The target is the sensory histidine kinase UhpB from Enterobacteriaceae.

Target sequence: MYDSVRRLLGRLRPRQLDDLSLEQAVRSLMREMELESRGIVSHLDWRIDEPTLSEGQRVTLFRVCQEGLNNIVKHANASAVTLQGWQQDDRLMLVIEDDGCGLPPGSGQQGFGLAGMRERVKALGGTLAISCTHGTRVSVSLPLRSHHV

Starting nanobody binder, numbered sequentially along the chain: EVQLVESGGGLVEAGGSLRLSCVASGLTSSINRMAWFRQVPGQEREFVSHIVVKTGITYYADSVKGRFTISRDNAKNAMYLQMNELKPDDTAVYYCAALTRPTFDPESPSSYDFWGQGTQVTVSS

The two are predicted to dock like this:
């Protein structure tokens, strides 16, 4: 019983969110990815009113940021990344954009991916779109009020 | 609160080059993105290029990619559009635009809050 509950909680909630706001957790994630030492210019523009977020929304947005930044570091050959979060028209918005060229041929990008995040976002009533035309642009939109109402 | 002034338009022969400039003033530290649009009389404004101010990430319409280059001089609060290999179809009024907020649709004119007066570019055949 205890091990199953502990394992579930540990797998669903990032440790960063235990003590940090979502904005602080995302800033910490960007530092841990060592973007500057990798020569990647980065900027975070965070305009989300966090008390309005559900715990599921907090976890999902963090995981999208984590996966998006991880893809940039591993695969994009990017020189810059911008991450923006805001609220508009009763929706939460998140955009991650870089100037890279997508994934190299034959890379091992298996496992958790942005496709998996699309399903988690959809479960919250939102959408996740990915455009690779001029670098990678990941766009997430979630309702501020849960669709489970 | 943000004012934009374009310059550099004019008459040029096909195959030639032209460099447009846009100088921003006012509350320029709040600018998130700057863009070039163009308009032919009787048509809607067409996206040309935009740049993310803080990171320098650039985007181009397919019709100008490889011929036009957007750049920015942060010290001068200026944005440029270097236009090479100009064609008669590039003839239009070119507008500088800026916005101070994030947007999902940076290629739409409706996303931009601030506009310059425009500068005419005419490409003769």
């Amino acid at each position: 019983m205890y091990d199953s509950v502990r394992r579930l909680l540990g797998r669903l909630r990032p440790r960063q969110l235990d003590d940090l706001s979502l904005e602080q957790a995302v800033r910490s994630l960007m530092r841990e990815m060592e973007l500057e030492s990798r020569g990647i210019v980065s900027h975070l523009d965070w305009r989300i009113d966090e008390p309005t977020l559900s715990e599921g929304q907090r976890v999902t947005l963090f995981r999208v940021c984590q996966e998006g930044l991880n893809n940039i570091v591993k695969h994009a050959n990017a020189s810059a990344v911008t991450l923006q979060g805001w609220q508009q028209d009763d929706r939460l918005m998140l955009v991650i954009e870089d100037d890279g060229c997508g994934l190299p041929p034959g890379s091992g990008q298996q496992g958790f991916g942005l496709a998996g995040m699309r399903e988690r976002v959809k479960a919250l009533g939102g959408t996740l779109a990915i455009s690779c035309t001029h670098g990678t642009r990941v766009s997430v939109s979630l309702p501020l009020r849960s669709h489970h109402v | 609160e943000v004012q934009l002034v374009e310059s550099g338009g004019g008459l040029v022969e096909a195959g030639g080059s032209l460099r447009l400039s846009c100088v921003a003033s006012g509350l320029t530290s709040s600018i998130n993105r700057m863009a070039w649009f163009r308009q032919v009389p009787g048509q809607e404004r067409e996206f040309v290029s935009h740049i993310v101010v803080k990171t320098g990430i650039t985007y181009y319409a397919d019709s100008v990619k490889g011929r036009f280059t957007i750049s920015r001089d942060n010290a001068k609060n200026a944005m440029y559009l270097q236009m090479n290999e100009l064609k008669p179809d590039d003839t239009a009024v070119y507008y500088c635009a800026a916005l101070t907020r994030p947007t999902f649709d940076p290629e739409s004119p409706s996303s931009y809050d601030f506009w310059g007066q425009g500068t005419q570019v005419t490409v003769s055949s």

All structures and binding outcomes here are computed predictions, not measurements.

If the T103L variant were made, would it be expected to lose grip on the target?

Prediction: Yes, its grip would loosen greatly, so the starting design remains the incumbent, the best design so far. In the binder's CDR3 loop, Thr103 forms a backbone hydrogen bond with target Arg137. With leucine, the binder cannot be placed reliably. Leucine has the same backbone groups, so the small polar side chain may matter for the loop's shape.

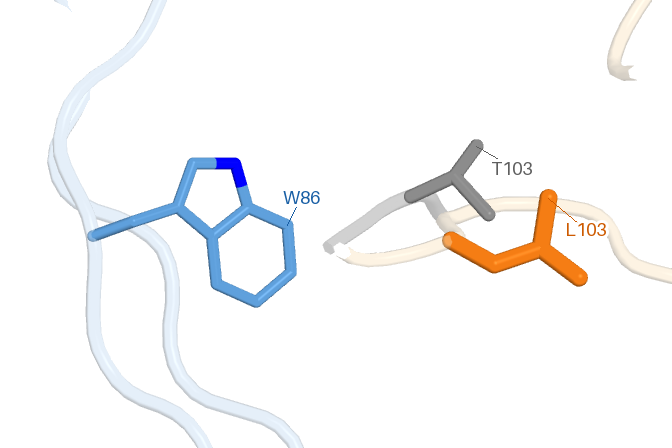
T103L near target Trp86, with the old side chain in gray, the new one in orange and the target in blue. Only one of the repeated predictions is pictured each time, with dashes for its possible hydrogen bonds; the text follows the consensus of the predictions, so the two can differ.

Should I57R be considered a likely gain-of-binding mutation?

Prediction: No, it loses binding by a wide margin. Binder Ile57, in CDR2, rests against target Ala80, Val81, Glu97, Asp98 and Asp99. Arginine might seem suited to those acidic neighbors, yet it yields no trustworthy model of the complex. Compact shape may count for more here than complementary charge.

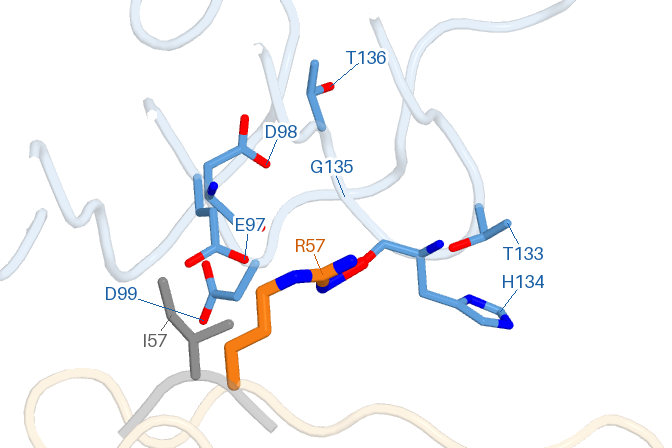
I57R with target Glu97 to Asp99 and Thr133 to Thr136.

Is P102A expected to be affinity-enhancing or affinity-reducing?

Prediction: It is expected to be strongly reducing. Binder Pro102, in CDR3, nestles against target Arg47, Gln84 and Trp86, whereas the alanine variant's position on the target is uncertain. Losing the proline ring probably removes both packing surface and a restraint on the loop.

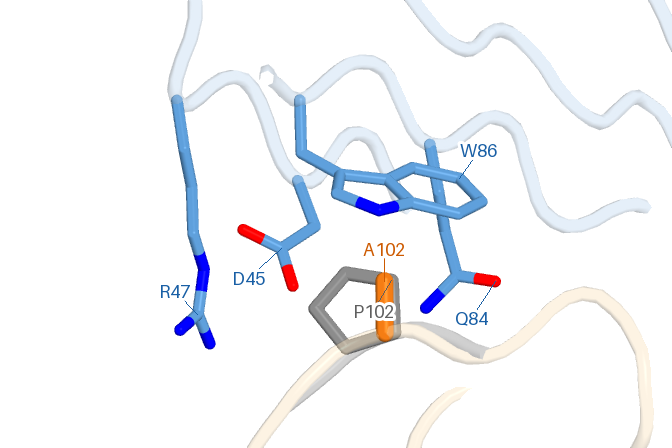
P102A laid onto the earlier design's pose, with target Asp45, Arg47, Gln84 and Trp86.

Could T58V cost the binder some of its modelled grip?

Prediction: No, the grip tightens, and this variant becomes the incumbent. Binder Thr58, in CDR2, has no lasting contact with the target, and valine only grazes target His134. The mutation swaps a hydroxyl for a methyl group while keeping the branched shape. So faint a contact does not explain the gain.

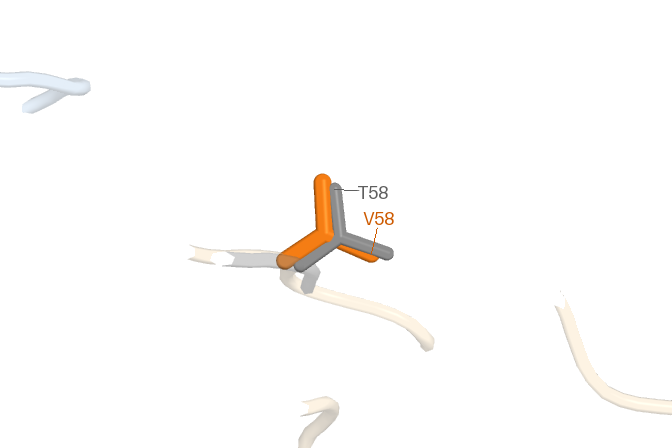
T58V, with no target residue close enough to be drawn.

Where does F104Y stand relative to the incumbent in predicted binding?

Prediction: Behind it. Binder Phe104, in CDR3, lies against target Trp86, Met93, Val95 and Ser139 to Ser141. Tyrosine keeps these contacts apart from Val95 and adds a backbone hydrogen bond to target Arg137. Its hydroxyl may bring unwelcome bulk and polarity to a largely hydrophobic patch.

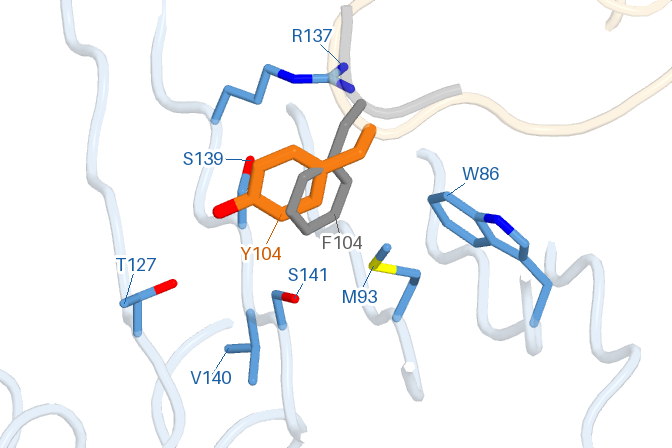
F104Y with target residues including Trp86, Met93, Arg137 and Ser139 to Ser141.

Is the N32H variant predicted to bind the target worse?

Prediction: Yes, worse. Binder Asn32, in CDR1, hydrogen-bonds to target Asp45 and Gln84. Histidine bonds to target Arg47 instead, and binder Lys65 in the framework loses its packing against target His134. The ring seems a poor substitute for the small amide, which can both donate and accept hydrogen bonds at shorter reach.

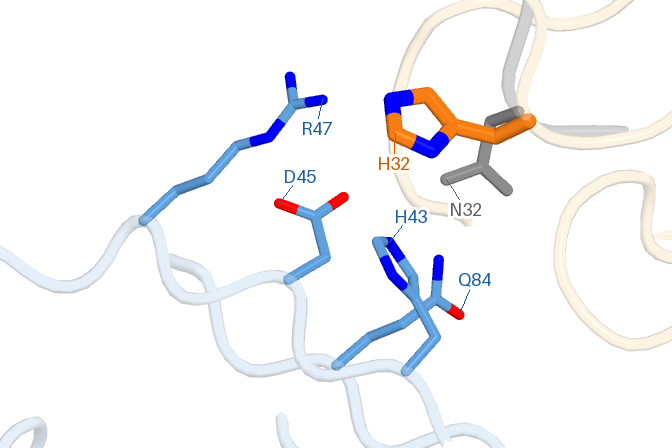
N32H with target His43, Asp45, Arg47 and Gln84.

If the R33I variant were made, would its predicted grip weaken?

Prediction: Yes, its grip would loosen. Binder Arg33, in CDR1, forms a salt bridge with target Glu97, although it also sits near the positive charge of target Arg137. Isoleucine makes no consistent contact. The salt bridge is apparently worth more than relief from that repulsion.

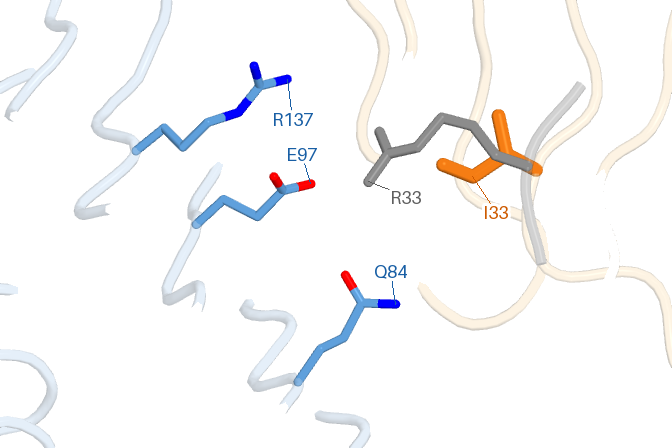
R33I with target Gln84, Glu97 and Arg137.

Should V52N be considered a gain-of-binding mutation in the model?

Prediction: No, it loses binding. Binder Val52, in CDR2, sits against target Thr82. Asparagine hydrogen-bonds to target Thr82 and Glu97, and binder Lys65 gains a hydrogen bond to the backbone of target Thr133. The added bonds may fail to repay the cost of stripping water from a polar amide.

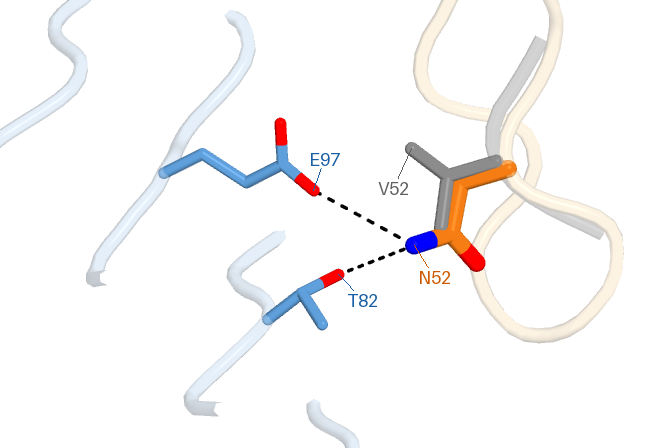
V52N with target Thr82 and Glu97.

Is I57Y expected to enhance or reduce affinity?

Prediction: It is expected to reduce it sharply. Binder Ile57 fits against target Ala80, Val81 and Glu97 to Asp99, but with tyrosine no convincing binding arrangement emerges. Arginine and tyrosine differ in charge, yet both are larger and more polar than isoleucine, which suggests that this CDR2 site needs a compact hydrophobic residue.

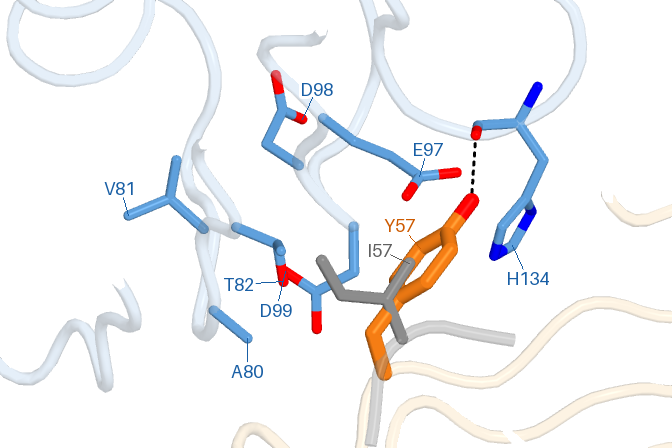
I57Y with target Ala80 to Thr82, Glu97 to Asp99 and His134.

Could P106V cost the binder some of its computed grip?

Prediction: Yes, the grip loosens. Binder Pro106, in CDR3, leans on target Arg137, and valine does the same, so the contacts do not explain the loss. A branched side chain in place of the ring might favor a different loop shape.

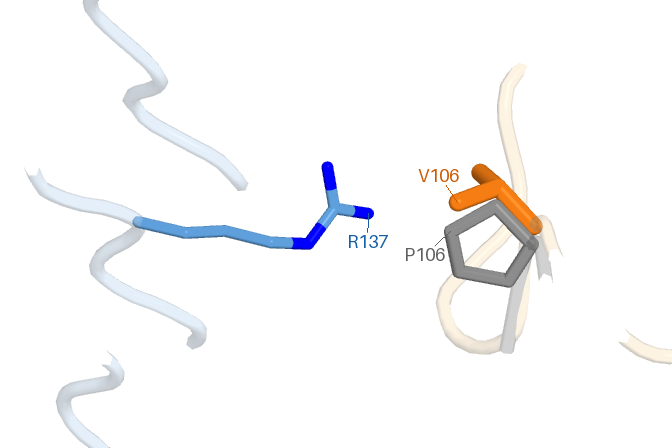
P106V with target Arg137.

Where does P106G stand against the incumbent in modelled binding?

Prediction: About level, and it is not carried forward. Glycine gives up proline's packing against target Arg137, while binder Glu107 gains a salt bridge to that arginine and binder Arg33 is no longer close to it. Binder Thr103 loses its backbone bond to the same residue, and binder Phe104 loses contact with target Val140. Glycine may allow a rearrangement, unavailable to valine, in which gains and losses cancel.

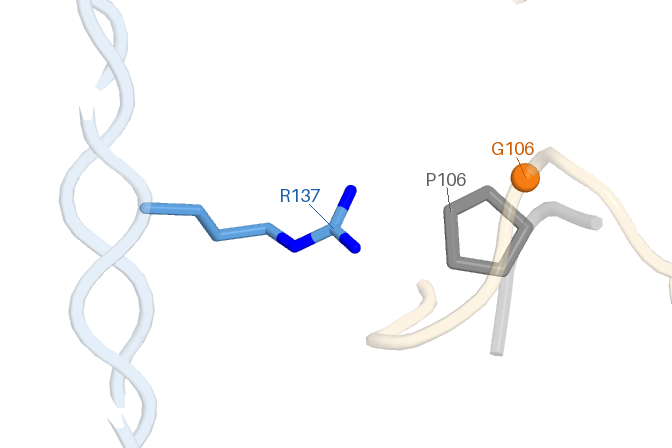
P106G with target Arg137.

Is the F104L variant expected to bind the target worse?

Prediction: No, better, and F104L joins T58V in the incumbent. Leucine keeps phenylalanine's contacts with target Trp86 and Met93 but drops those with Val95 and Ser139 to Ser141, so added contact cannot be the reason. Taken with the tyrosine trial, this suggests that a smaller, more adaptable hydrophobic side chain settles more comfortably on this patch.

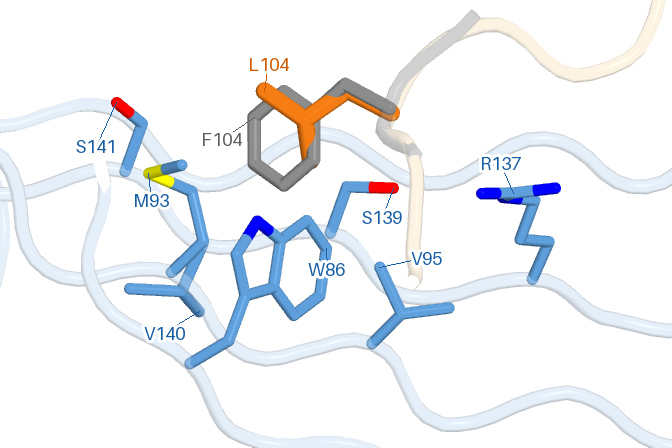
F104L with target Trp86, Met93, Val95, Arg137 and Ser139 to Ser141.

If the R101G variant were made, would it be predicted to lose grip?

Prediction: No, its grip stays about the same, and the incumbent is unchanged. Binder Arg101, in CDR3, only brushes target Arg47 and Gln88, and glycine retains a faint contact with Arg47. The long, charged side chain appears to contribute little.

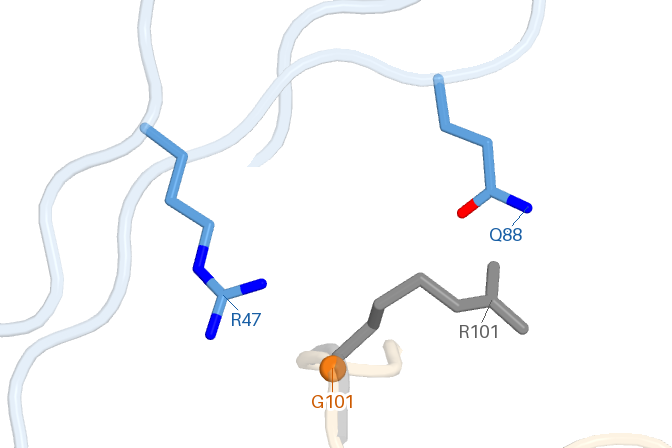
R101G with target Arg47 and Gln88.

Should Y59G be considered a likely gain-of-binding mutation?

Prediction: No, the effect is roughly neutral, and the incumbent keeps tyrosine. Binder Tyr59, in CDR2, hydrogen-bonds to target Glu97 and lies against target His134. Glycine merely skims His134, and binder Val52 and Thr55 also lose their packing against target Thr82. The contacts do not explain why these losses are tolerated.

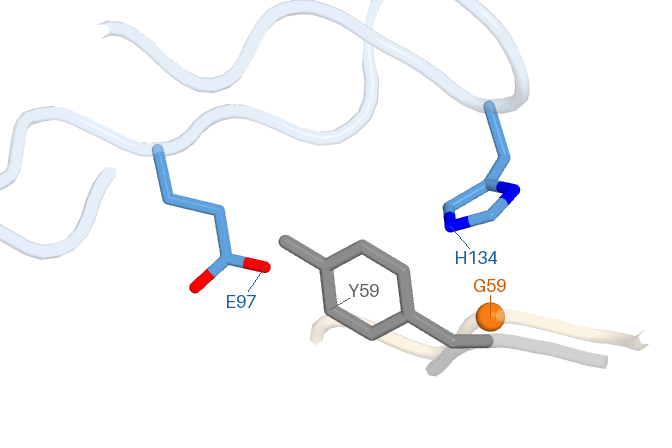
Y59G with target Glu97 and His134.

Is K54H expected to be affinity-enhancing or affinity-reducing?

Prediction: It is expected to be enhancing, and K54H enters the incumbent. Binder Lys54, in CDR2, rests against target His43, and histidine keeps the same partner. A compact, mostly neutral ring may pair with the target's ring better than a flexible, charged chain does, though the unchanged contact cannot establish this.

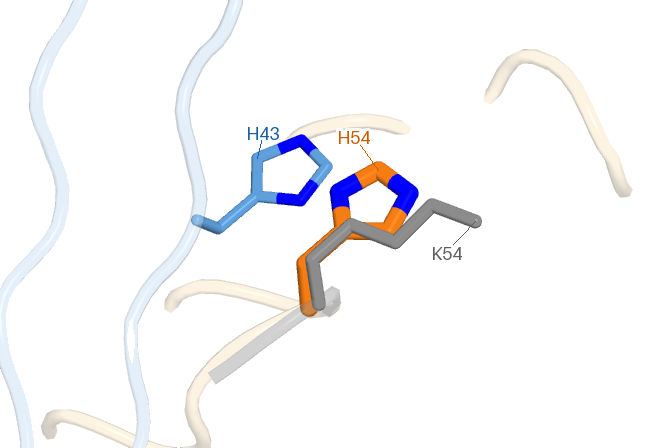
K54H with target His43.

The best design overall carries T58V, F104L and K54H. It is predicted to bind far better than the starting design, with moderate confidence in its modelled interface.

Final sequence: EVQLVESGGGLVEAGGSLRLSCVASGLTSSINRMAWFRQVPGQEREFVSHIVVHTGIVYYADSVKGRFTISRDNAKNAMYLQMNELKPDDTAVYYCAALTRPTLDPESPSSYDFWGQGTQVTVSS

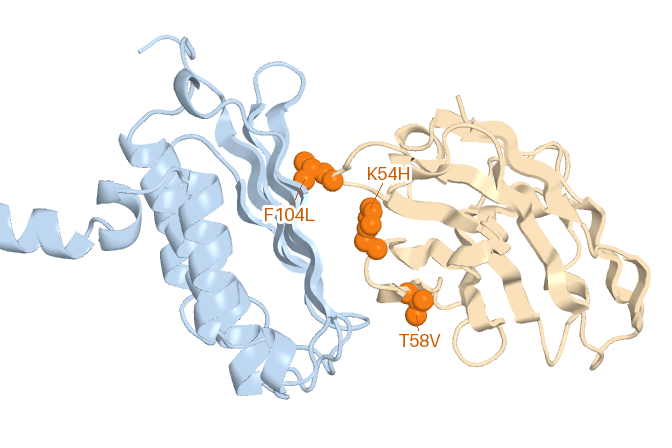
The whole final complex, with the target in pale blue, the binder in pale orange and the side chains changed by T58V, F104L and K54H as orange spheres.

Against UhpB, the predictions favor compact hydrophobic side chains on the target's strands. In the binder's CDR2, that means Ile57 against target Ala80, Val81 and Glu97 to Asp99, and Val52 against target Thr82, helped by valine at binder position 58 and a histidine at 54 facing target His43. In CDR3, they favor Pro102 against target Arg47, Gln84 and Trp86, a small threonine at 103 with its backbone bond to target Arg137, and leucine over an aromatic ring at 104 against target Trp86 and Met93.

Among polar residues, the predictions favor keeping the salt bridge from binder Arg33 to target Glu97. They also prefer asparagine to histidine at binder position 32, although its hydrogen bonds are absent from the final modelled interface. Binder positions 59, 101 and 106 each tolerate glycine individually, without gain. The changes most strongly disfavored are large, more polar residues at 57, alanine at 102 and leucine at 103, followed by the likes of asparagine at 52 and valine at 106. Extra hydrogen bonds or a broader contact patch do not by themselves improve predicted binding.